The target was the quinol monooxygenase YgiN from Streptomycetaceae.

Target sequence: MPLTVVARFEAGPGQEDRLRTELEAMIEPSVDEPGCLAYELYVDPNRPGRMAVVEEWTCRPAFERHAAGAYRRRVADLLAGPVTVQYLTES

Starting nanobody, numbered sequentially along the chain: QWQLVESGGGLVQAGGSLRLSCTASGFTISKNKMGWYRQTAGNEREWVAFINRSGDTLYADSVKGRFTISRDNAKNTVYLQMNSLKPEDTAVYYCAAFFYETRETSWGQGTPVTVSS

The predicted pose of the binder on its target:
Amino acid sequence: MPLTVVARFEAGPGQEDRLRTELEAMIEPSVDEPGCLAYELYVDPNRPGRMAVVEEWTCRPAFERHAAGAYRRRVADLLAGPVTVQYLTES
Amino acid sequence: QWQLVESGGGLVQAGGSLRLSCTASGFTISKNKMGWYRQTAGNEREWVAFINRSGDTLYADSVKGRFTISRDNAKNTVYLQMNSLKPEDTAVYYCAAFFYETRETSWGQGTPVTVSS
Repeated sequence: MPLTVVARFEAGPGQEDRLRTELEAMIEPSVDEPGCLAYELYVDPNRPGRMAVVEEWTCRPAFERHAAGAYRRRVADLLAGPVTVQYLTES
Repeated sequence: QWQLVESGGGLVQAGGSLRLSCTASGFTISKNKMGWYRQTAGNEREWVAFINRSGDTLYADSVKGRFTISRDNAKNTVYLQMNSLKPEDTAVYYCAAFFYETRETSWGQGTPVTVSS
């Protein structure tokens, strides 16, 4: 079942540009992952430390492998709190 | 003008094997994510297998262990080896290209596969 996900990232103080740079760098390799159907980064224009990635995956295990990837460890020190994942499903 | 042309479909008995081919023209398969979908009458296309630019693969649970996606970059061709075929595998099979830079998907015309009991 295809899966649509919104992953929300919030930068710690002063880390906004570094977080955005890391998340932008993940677009190309994420789109190339075999189960990825779409991968788009959005930055809140009023709060530039708040970012969302809207993702579409062919199945939940594909998303879960992506979310367990090394980039999550690379950005962990840049975040104010844990990544929030919202699952969107069509009935 | 780019094209994807599938071939290799046909009628096969349950338990048999088929190898589908998809030859691309107008673009290079190794620079794109490639995949196979299938469709039965009255239903949406369902994904079967993907292969990314690095050669990493992913399969639908219903075909895992029975189907193998591969490619031959010199022939600009993607394959789907289908083993241990079941009547439930009866469908029109479509090759798909997922263009990295444009985020567009392009489809072949399809090749029918019928698996009889």

All structures and effects on binding described here were inferred by computation, and none was measured.

## Round 1: R53K/S54A/L58Y/Y100P

R53K/S54A/L58Y/Y100P was predicted to be deleterious relative to the starting nanobody. It altered three CDR2 side chains and replaced a CDR3 tyrosine with proline, which restricts the backbone. Neither sequence could be placed reliably on the target, so contacts could not explain the result. The starting nanobody remained the working design.

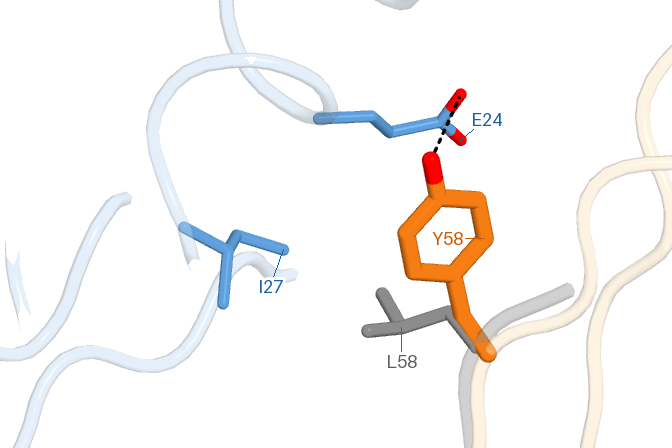
L58Y near target E24 and I27, with the old binder laid onto the new pose (old side chain gray, new one orange, target residues blue). Here and below, any dashes link polar atoms that lie close in one sampled model; the text counts only contacts that most of the models share.

## Round 2: N52R/Y100V

With N52R/Y100V, the nanobody was less likely to bind, by the model. A small CDR2 amide became a long cation, and the CDR3 tyrosine became a short, branched hydrophobe. The binding mode stayed uncertain, and both substitutions were dropped.

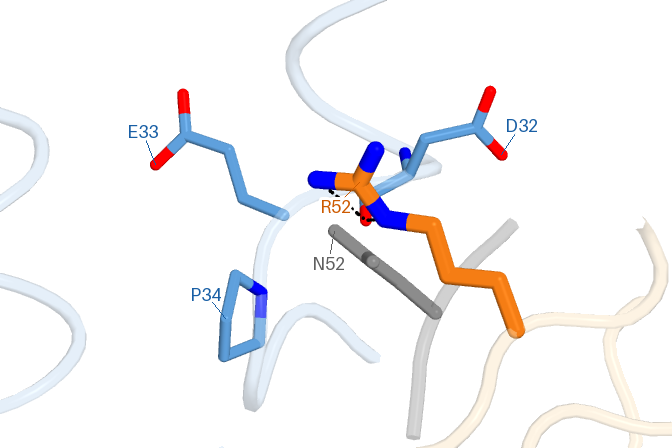
N52R shown with target D32, E33 and P34.

## Round 3: L58D/R103Y

L58D/R103Y was predicted to be deleterious and was not kept. Adding an acid in CDR2 and removing an arginine from CDR3 made the binder more negative, but there was no dependable complex from which to judge whether charge mattered.

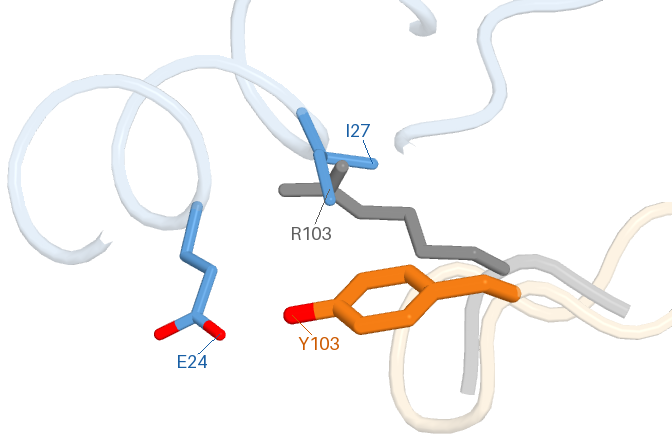
R103Y near target E24 and I27, with the old binder laid onto the new pose.

## Round 4: K33E/L58Y

By the model, K33E/L58Y made binding less likely. It reversed a charge in CDR1 and put an aromatic ring in CDR2. The placement was again unresolved, leaving the cause open, and the working design was unchanged.

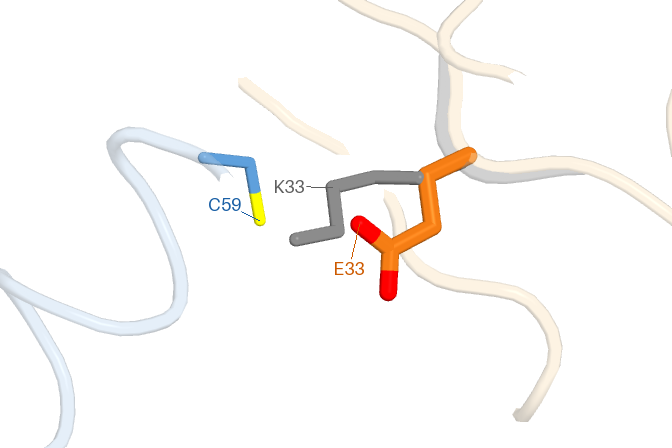
K33E near target C59, with the old binder superposed on the new pose.

## Round 5: R53K/D56E

The CDR2 pair R53K/D56E was predicted to be deleterious. Both substitutions preserved charge while changing the shape or reach of the side chain. No trustworthy contacts were available to account for the decline, and the pair was set aside.

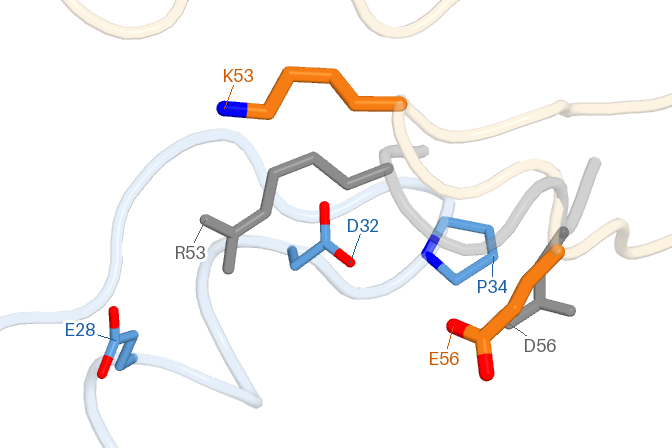
R53K and D56E with target E28, D32 and P34.

## Round 6: E101R/R103F

E101R/R103F, in CDR3, was predicted to be beneficial and became the working design. The nanobody now had a credible position on the target. Binder F103 lay against target I27, in a helix, and E40, in a strand, while binder R101 made no consistent contact.

The phenyl ring may have supplied a nonpolar foothold, and removing binder E101 may have eased the approach to a surface rich in acids. Because the substitutions came together, neither could be credited alone.

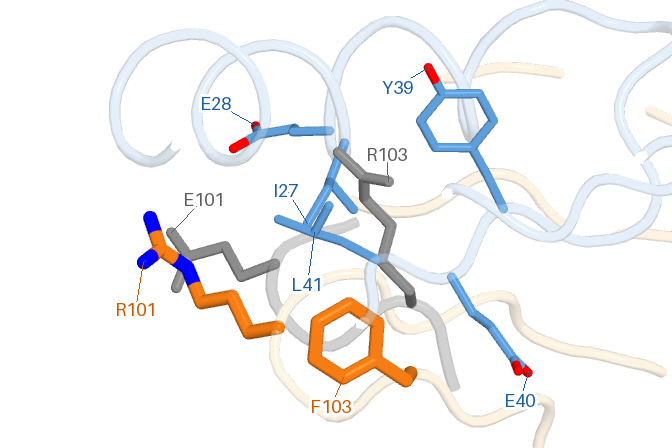
R103F and E101R near target I27, E28 and E40, with the old binder laid onto the new pose.

## Round 7: Y100R/F103R

Y100R/F103R left the nanobody far less likely to bind, by the model. In the working design, binder Y100 rested on target I27, E28 and V31 and hydrogen-bonded to E28, while binder F103 covered target I27 and E40. With arginine at both positions, no clear binding mode remained. Losing both rings plausibly removed the nonpolar cover over the target helix. The pair was discarded.

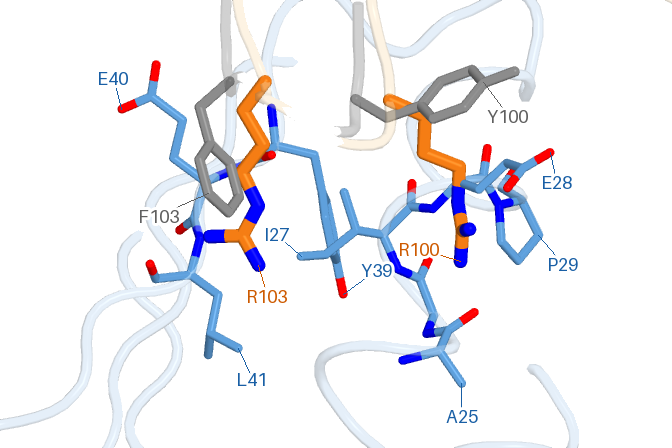
F103R and Y100R near target I27, E28 and E40, with the variant laid onto the earlier pose.

## Round 8: L58V/F98Y/Y100R/F103L

The prediction for L58V/F98Y/Y100R/F103L was strongly deleterious. Binder L58 had contacted target P34 and T58, and binder F98 had sat against target V31 and L37. The variant shortened the first, added a hydroxyl to the second and again removed the rings at 100 and 103. It could not be placed with confidence and was not kept. Y100R was shared with round 7, but was never tested alone.

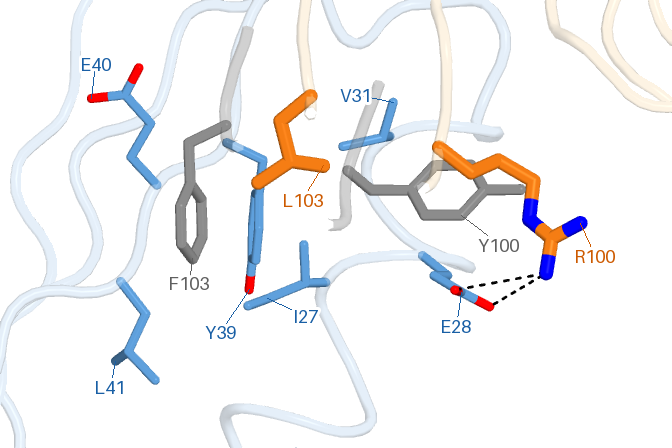
F103L and Y100R with target I27, E28, V31 and E40.

## Round 9: F50W/N52G/R53H/T105D

F50W/N52G/R53H/T105D was predicted to be highly deleterious, and the working design stood. Binder N52 had hydrogen-bonded to the backbone of target D32, and binder R53 had formed salt bridges with target E28 and D32. Glycine has no side chain to offer, and histidine is shorter than arginine and mostly uncharged.

Beside target L37, binder F50 became bulkier, and the glancing contact from binder T105 was exchanged for an acid. Any of these changes could have caused the loss of a defined pose.

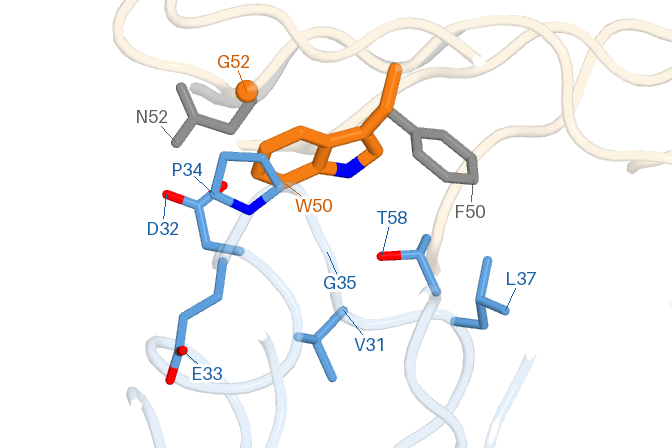
F50W and N52G near target D32, P34 and L37, with the variant laid onto the earlier pose.

## Round 10: F50T/F98I/F99Q/T105I

With F50T/F98I/F99Q/T105I, the nanobody was far more likely to bind, by the model, and all four substitutions were carried forward. The pose shifted. In CDR2, F50 had leaned on target L37, whereas T50 met target P34. In CDR3, I98 only grazed target L37, where F98 had engaged both V31 and L37. Neither Q99 nor I105 of the binder held a steady contact.

Elsewhere, binder K33 and N52 gained contact with target P34, and framework W47 left target L37 and reached C59. Binder R53 lost its salt bridge to target E28. Removing three phenylalanines may have let the nanobody settle around the target's P34 loop, although their separate effects were unknown.

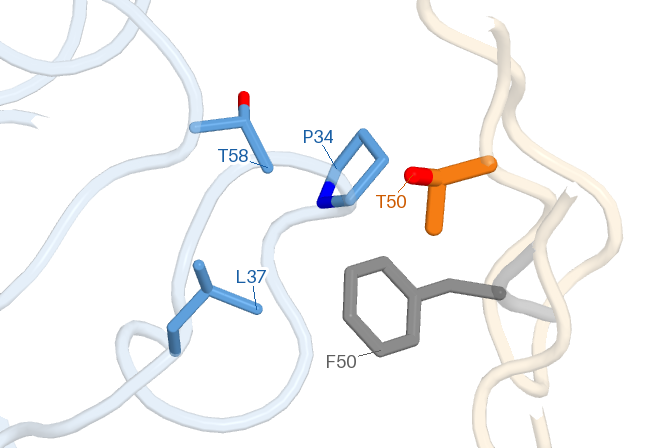
F50T with target P34, L37 and T58.

## Round 11: Y100A/F103R

Y100A/F103R was predicted to be beneficial and entered the working design. Binder Y100 had touched target V31 and hydrogen-bonded to E28. The much smaller A100 nestled against target V31, C36 and L37, a patch previously covered by binder F103. The restored R103 kept that phenylalanine's contact with target A38 and formed salt bridges with the target's strand residues E40 and E56.

Binder T50 also gained a hydrogen bond to the backbone of target P34, binder I98 closed onto target L37, and binder R53 recovered its bridge to target E28. F103R had been part of a strongly deleterious pair in round 7, so its value probably depended on a small residue at 100, the shifted pose, or both.

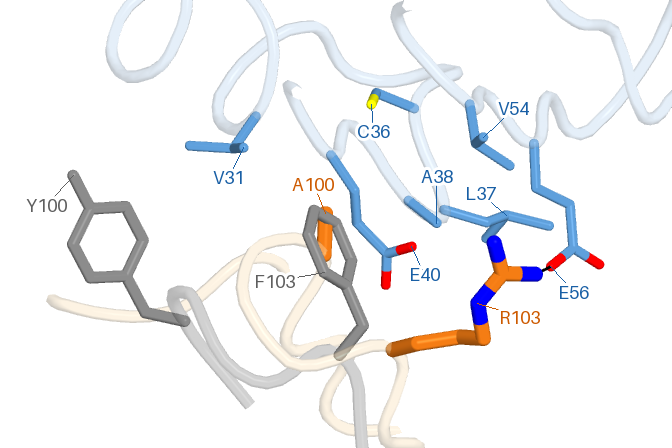
F103R and Y100A with target V31, C36, L37, A38, E40 and E56.

## Round 12: T50F/Q99F/A100P/E104T

By the model, T50F/Q99F/A100P/E104T made binding much less likely, and it was rejected. Binder F50 reached target P34, L37 and T58, but could not make threonine's hydrogen bond to the P34 backbone. In CDR3, P100 kept alanine's partners, position 99 still only brushed target L37, and position 104 still had no stable contact. Binder R101 gained contact with target V31.

The lost hydrogen bond or proline's constraint on the loop may have mattered, but the contacts did not readily explain so large a decline.

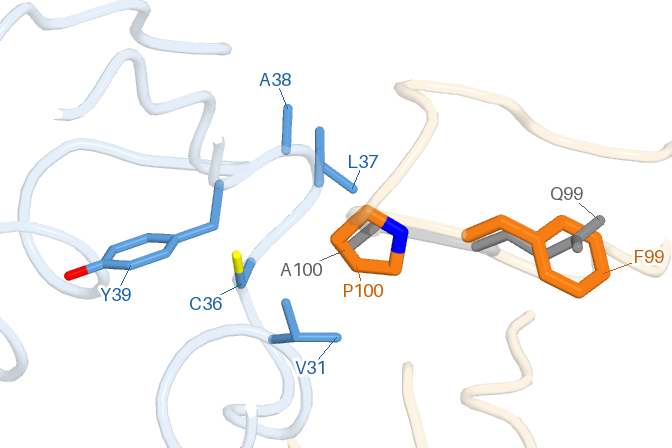
A100P and Q99F with target V31, C36 and L37.

## Round 13: T50I/D56K/I98V/R103H

T50I/D56K/I98V/R103H was predicted to be strongly deleterious. Binder H103 touched target V31 in place of arginine's salt bridges to target E40 and E56. Binder I50 stayed against target P34 but lacked the hydroxyl that had bonded to its backbone. Binder K56 and V98 made only marginal contacts, where D56 and I98 had rested on target P34 and L37, respectively.

In addition, binder S54 lost its hydrogen bond to target D32, and framework E44 came close to the like-charged target E90. The combined loss of polar pairings was a likely cause, and none of the substitutions was retained.

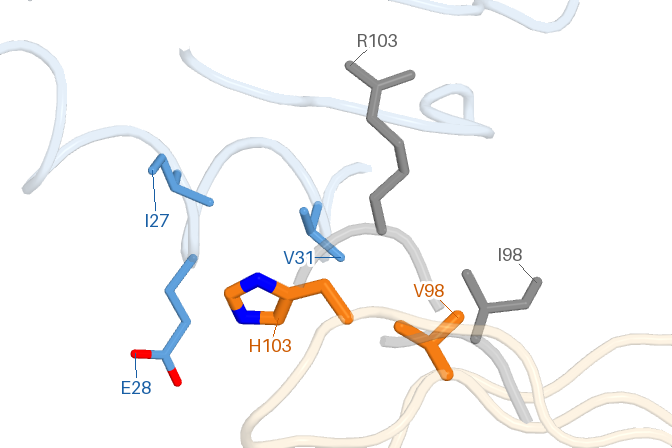
R103H and I98V near target I27, E28 and V31, with the old binder laid onto the new pose.

## Round 14: D56S/R101F

The D56S/R101F variant was far less likely to bind, by the model, and was dropped. Binder D56 had lain against target P34, and binder R101 had by this stage acquired a salt bridge with target E28. Serine offers less surface, and phenylalanine cannot pair with an acid. Either loss might explain why the variant had no reliable placement.

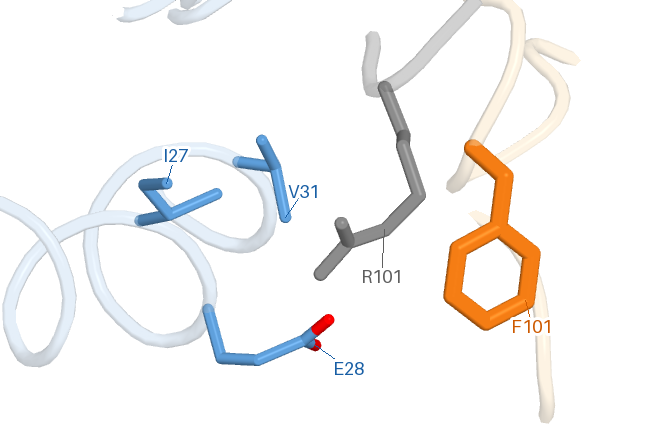
R101F near target I27, E28 and V31, with the variant superposed on the earlier pose.

## Round 15: K33V/R53Y/D56E/A100Y

K33V/R53Y/D56E/A100Y was predicted to be highly deleterious. In CDR1, K33 had hydrogen-bonded to the backbone of target V31, E33 and C36, which a valine side chain cannot do. R53Y removed the charge that paired with target E28 and D32, D56E lengthened a side chain beside target P34, and A100Y returned a large ring to a spot now filled by a methyl group. No convincing complex emerged to separate these effects, and the variant was discarded.

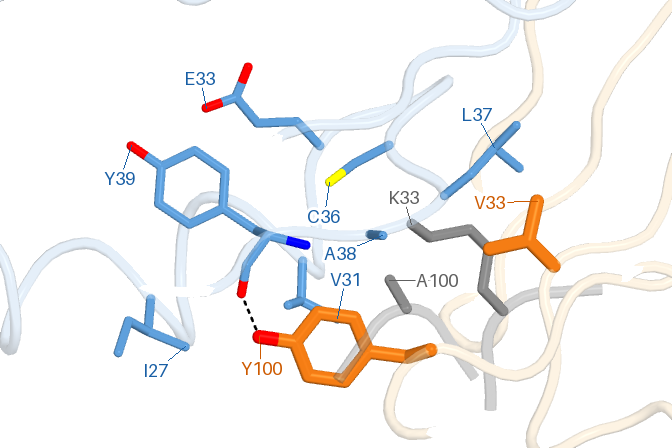
A100Y and K33V with target V31, E33, C36 and L37.

## Round 16: K33V/T57S/L58F/R103S

Binding was much less likely with K33V/T57S/L58F/R103S, by the model, so the working design was kept. Binder T57 had only skimmed target P34, while binder L58 sat against it. The variant's pose was uncertain. Losing the lysine's bonds to the target backbone and the arginine's bridges to target E40 and E56 seemed the likelier explanation, though the CDR2 changes could not be excluded.

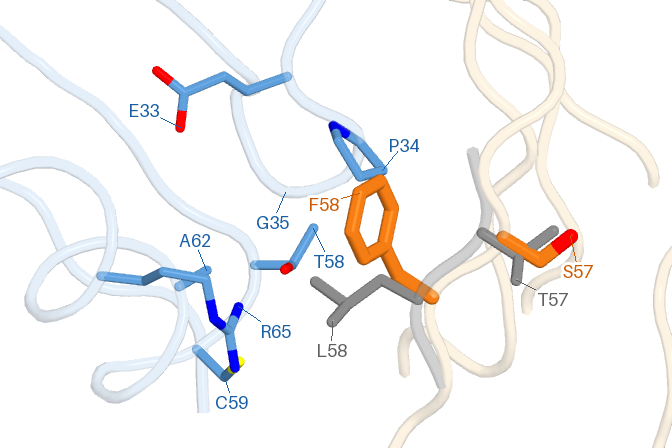
L58F and T57S near target P34, T58 and C59, with the variant laid onto the earlier pose.

## Round 17: K33F/A100V

K33F/A100V was predicted to be strongly deleterious and was not adopted. Phenylalanine removed the amine that had bonded to the target backbone, and valine added branching where alanine had fitted against target V31, C36 and L37. The model no longer settled on a binding mode. Every variant that replaced binder K33 fared worse, although each also carried other substitutions.

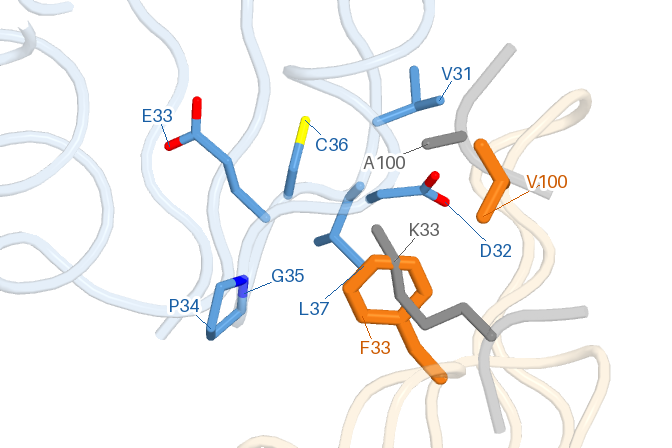
K33F and A100V with target V31, E33, P34, C36 and L37.

## The final design and what the target favored

The best design was the working design from round 11, which differed from the start by F50T/F98I/F99Q/Y100A/E101R/T105I, with position 103 back at its original arginine. By the model, it was far more likely to bind than the starting nanobody, and its interface was predicted with confidence.

Final sequence: QWQLVESGGGLVQAGGSLRLSCTASGFTISKNKMGWYRQTAGNEREWVATINRSGDTLYADSVKGRFTISRDNAKNTVYLQMNSLKPEDTAVYYCAAIQARTREISWGQGTPVTVSS

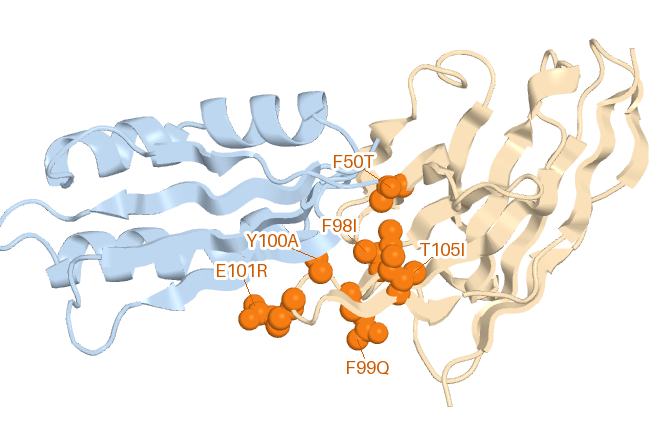
The whole final complex, with the target pale blue, the binder pale orange and side chains that differ from the start as orange spheres.

The predictions favored a binder that gripped the target from V31 to L37, with hydrogen bonds to its backbone supplied by lysine at binder position 33, threonine at 50 and asparagine at 52. Binder S54 added a bond to target D32, binder D56 and L58 rested on target P34, and framework W47 covered target T58 and C59.

Around this center, they favored arginines facing the target's acids: binder R53 for E28 and D32, binder R101 for E28, and binder R103 for E40 and E56. The nonpolar patch at target V31, C36 and L37 was best served by compact aliphatic side chains, alanine at binder position 100 and isoleucine at 98.

In the final pose, the predictions disfavored variants that replaced binder K33 or those arginines, put a hydrophobe in place of T50, or enlarged or stiffened position 100. Aromatic rings at 50, 98, 100 and 103 had made contacts in an earlier pose, but none remained in the best design. All of these preferences were inferred from substitutions made in combination.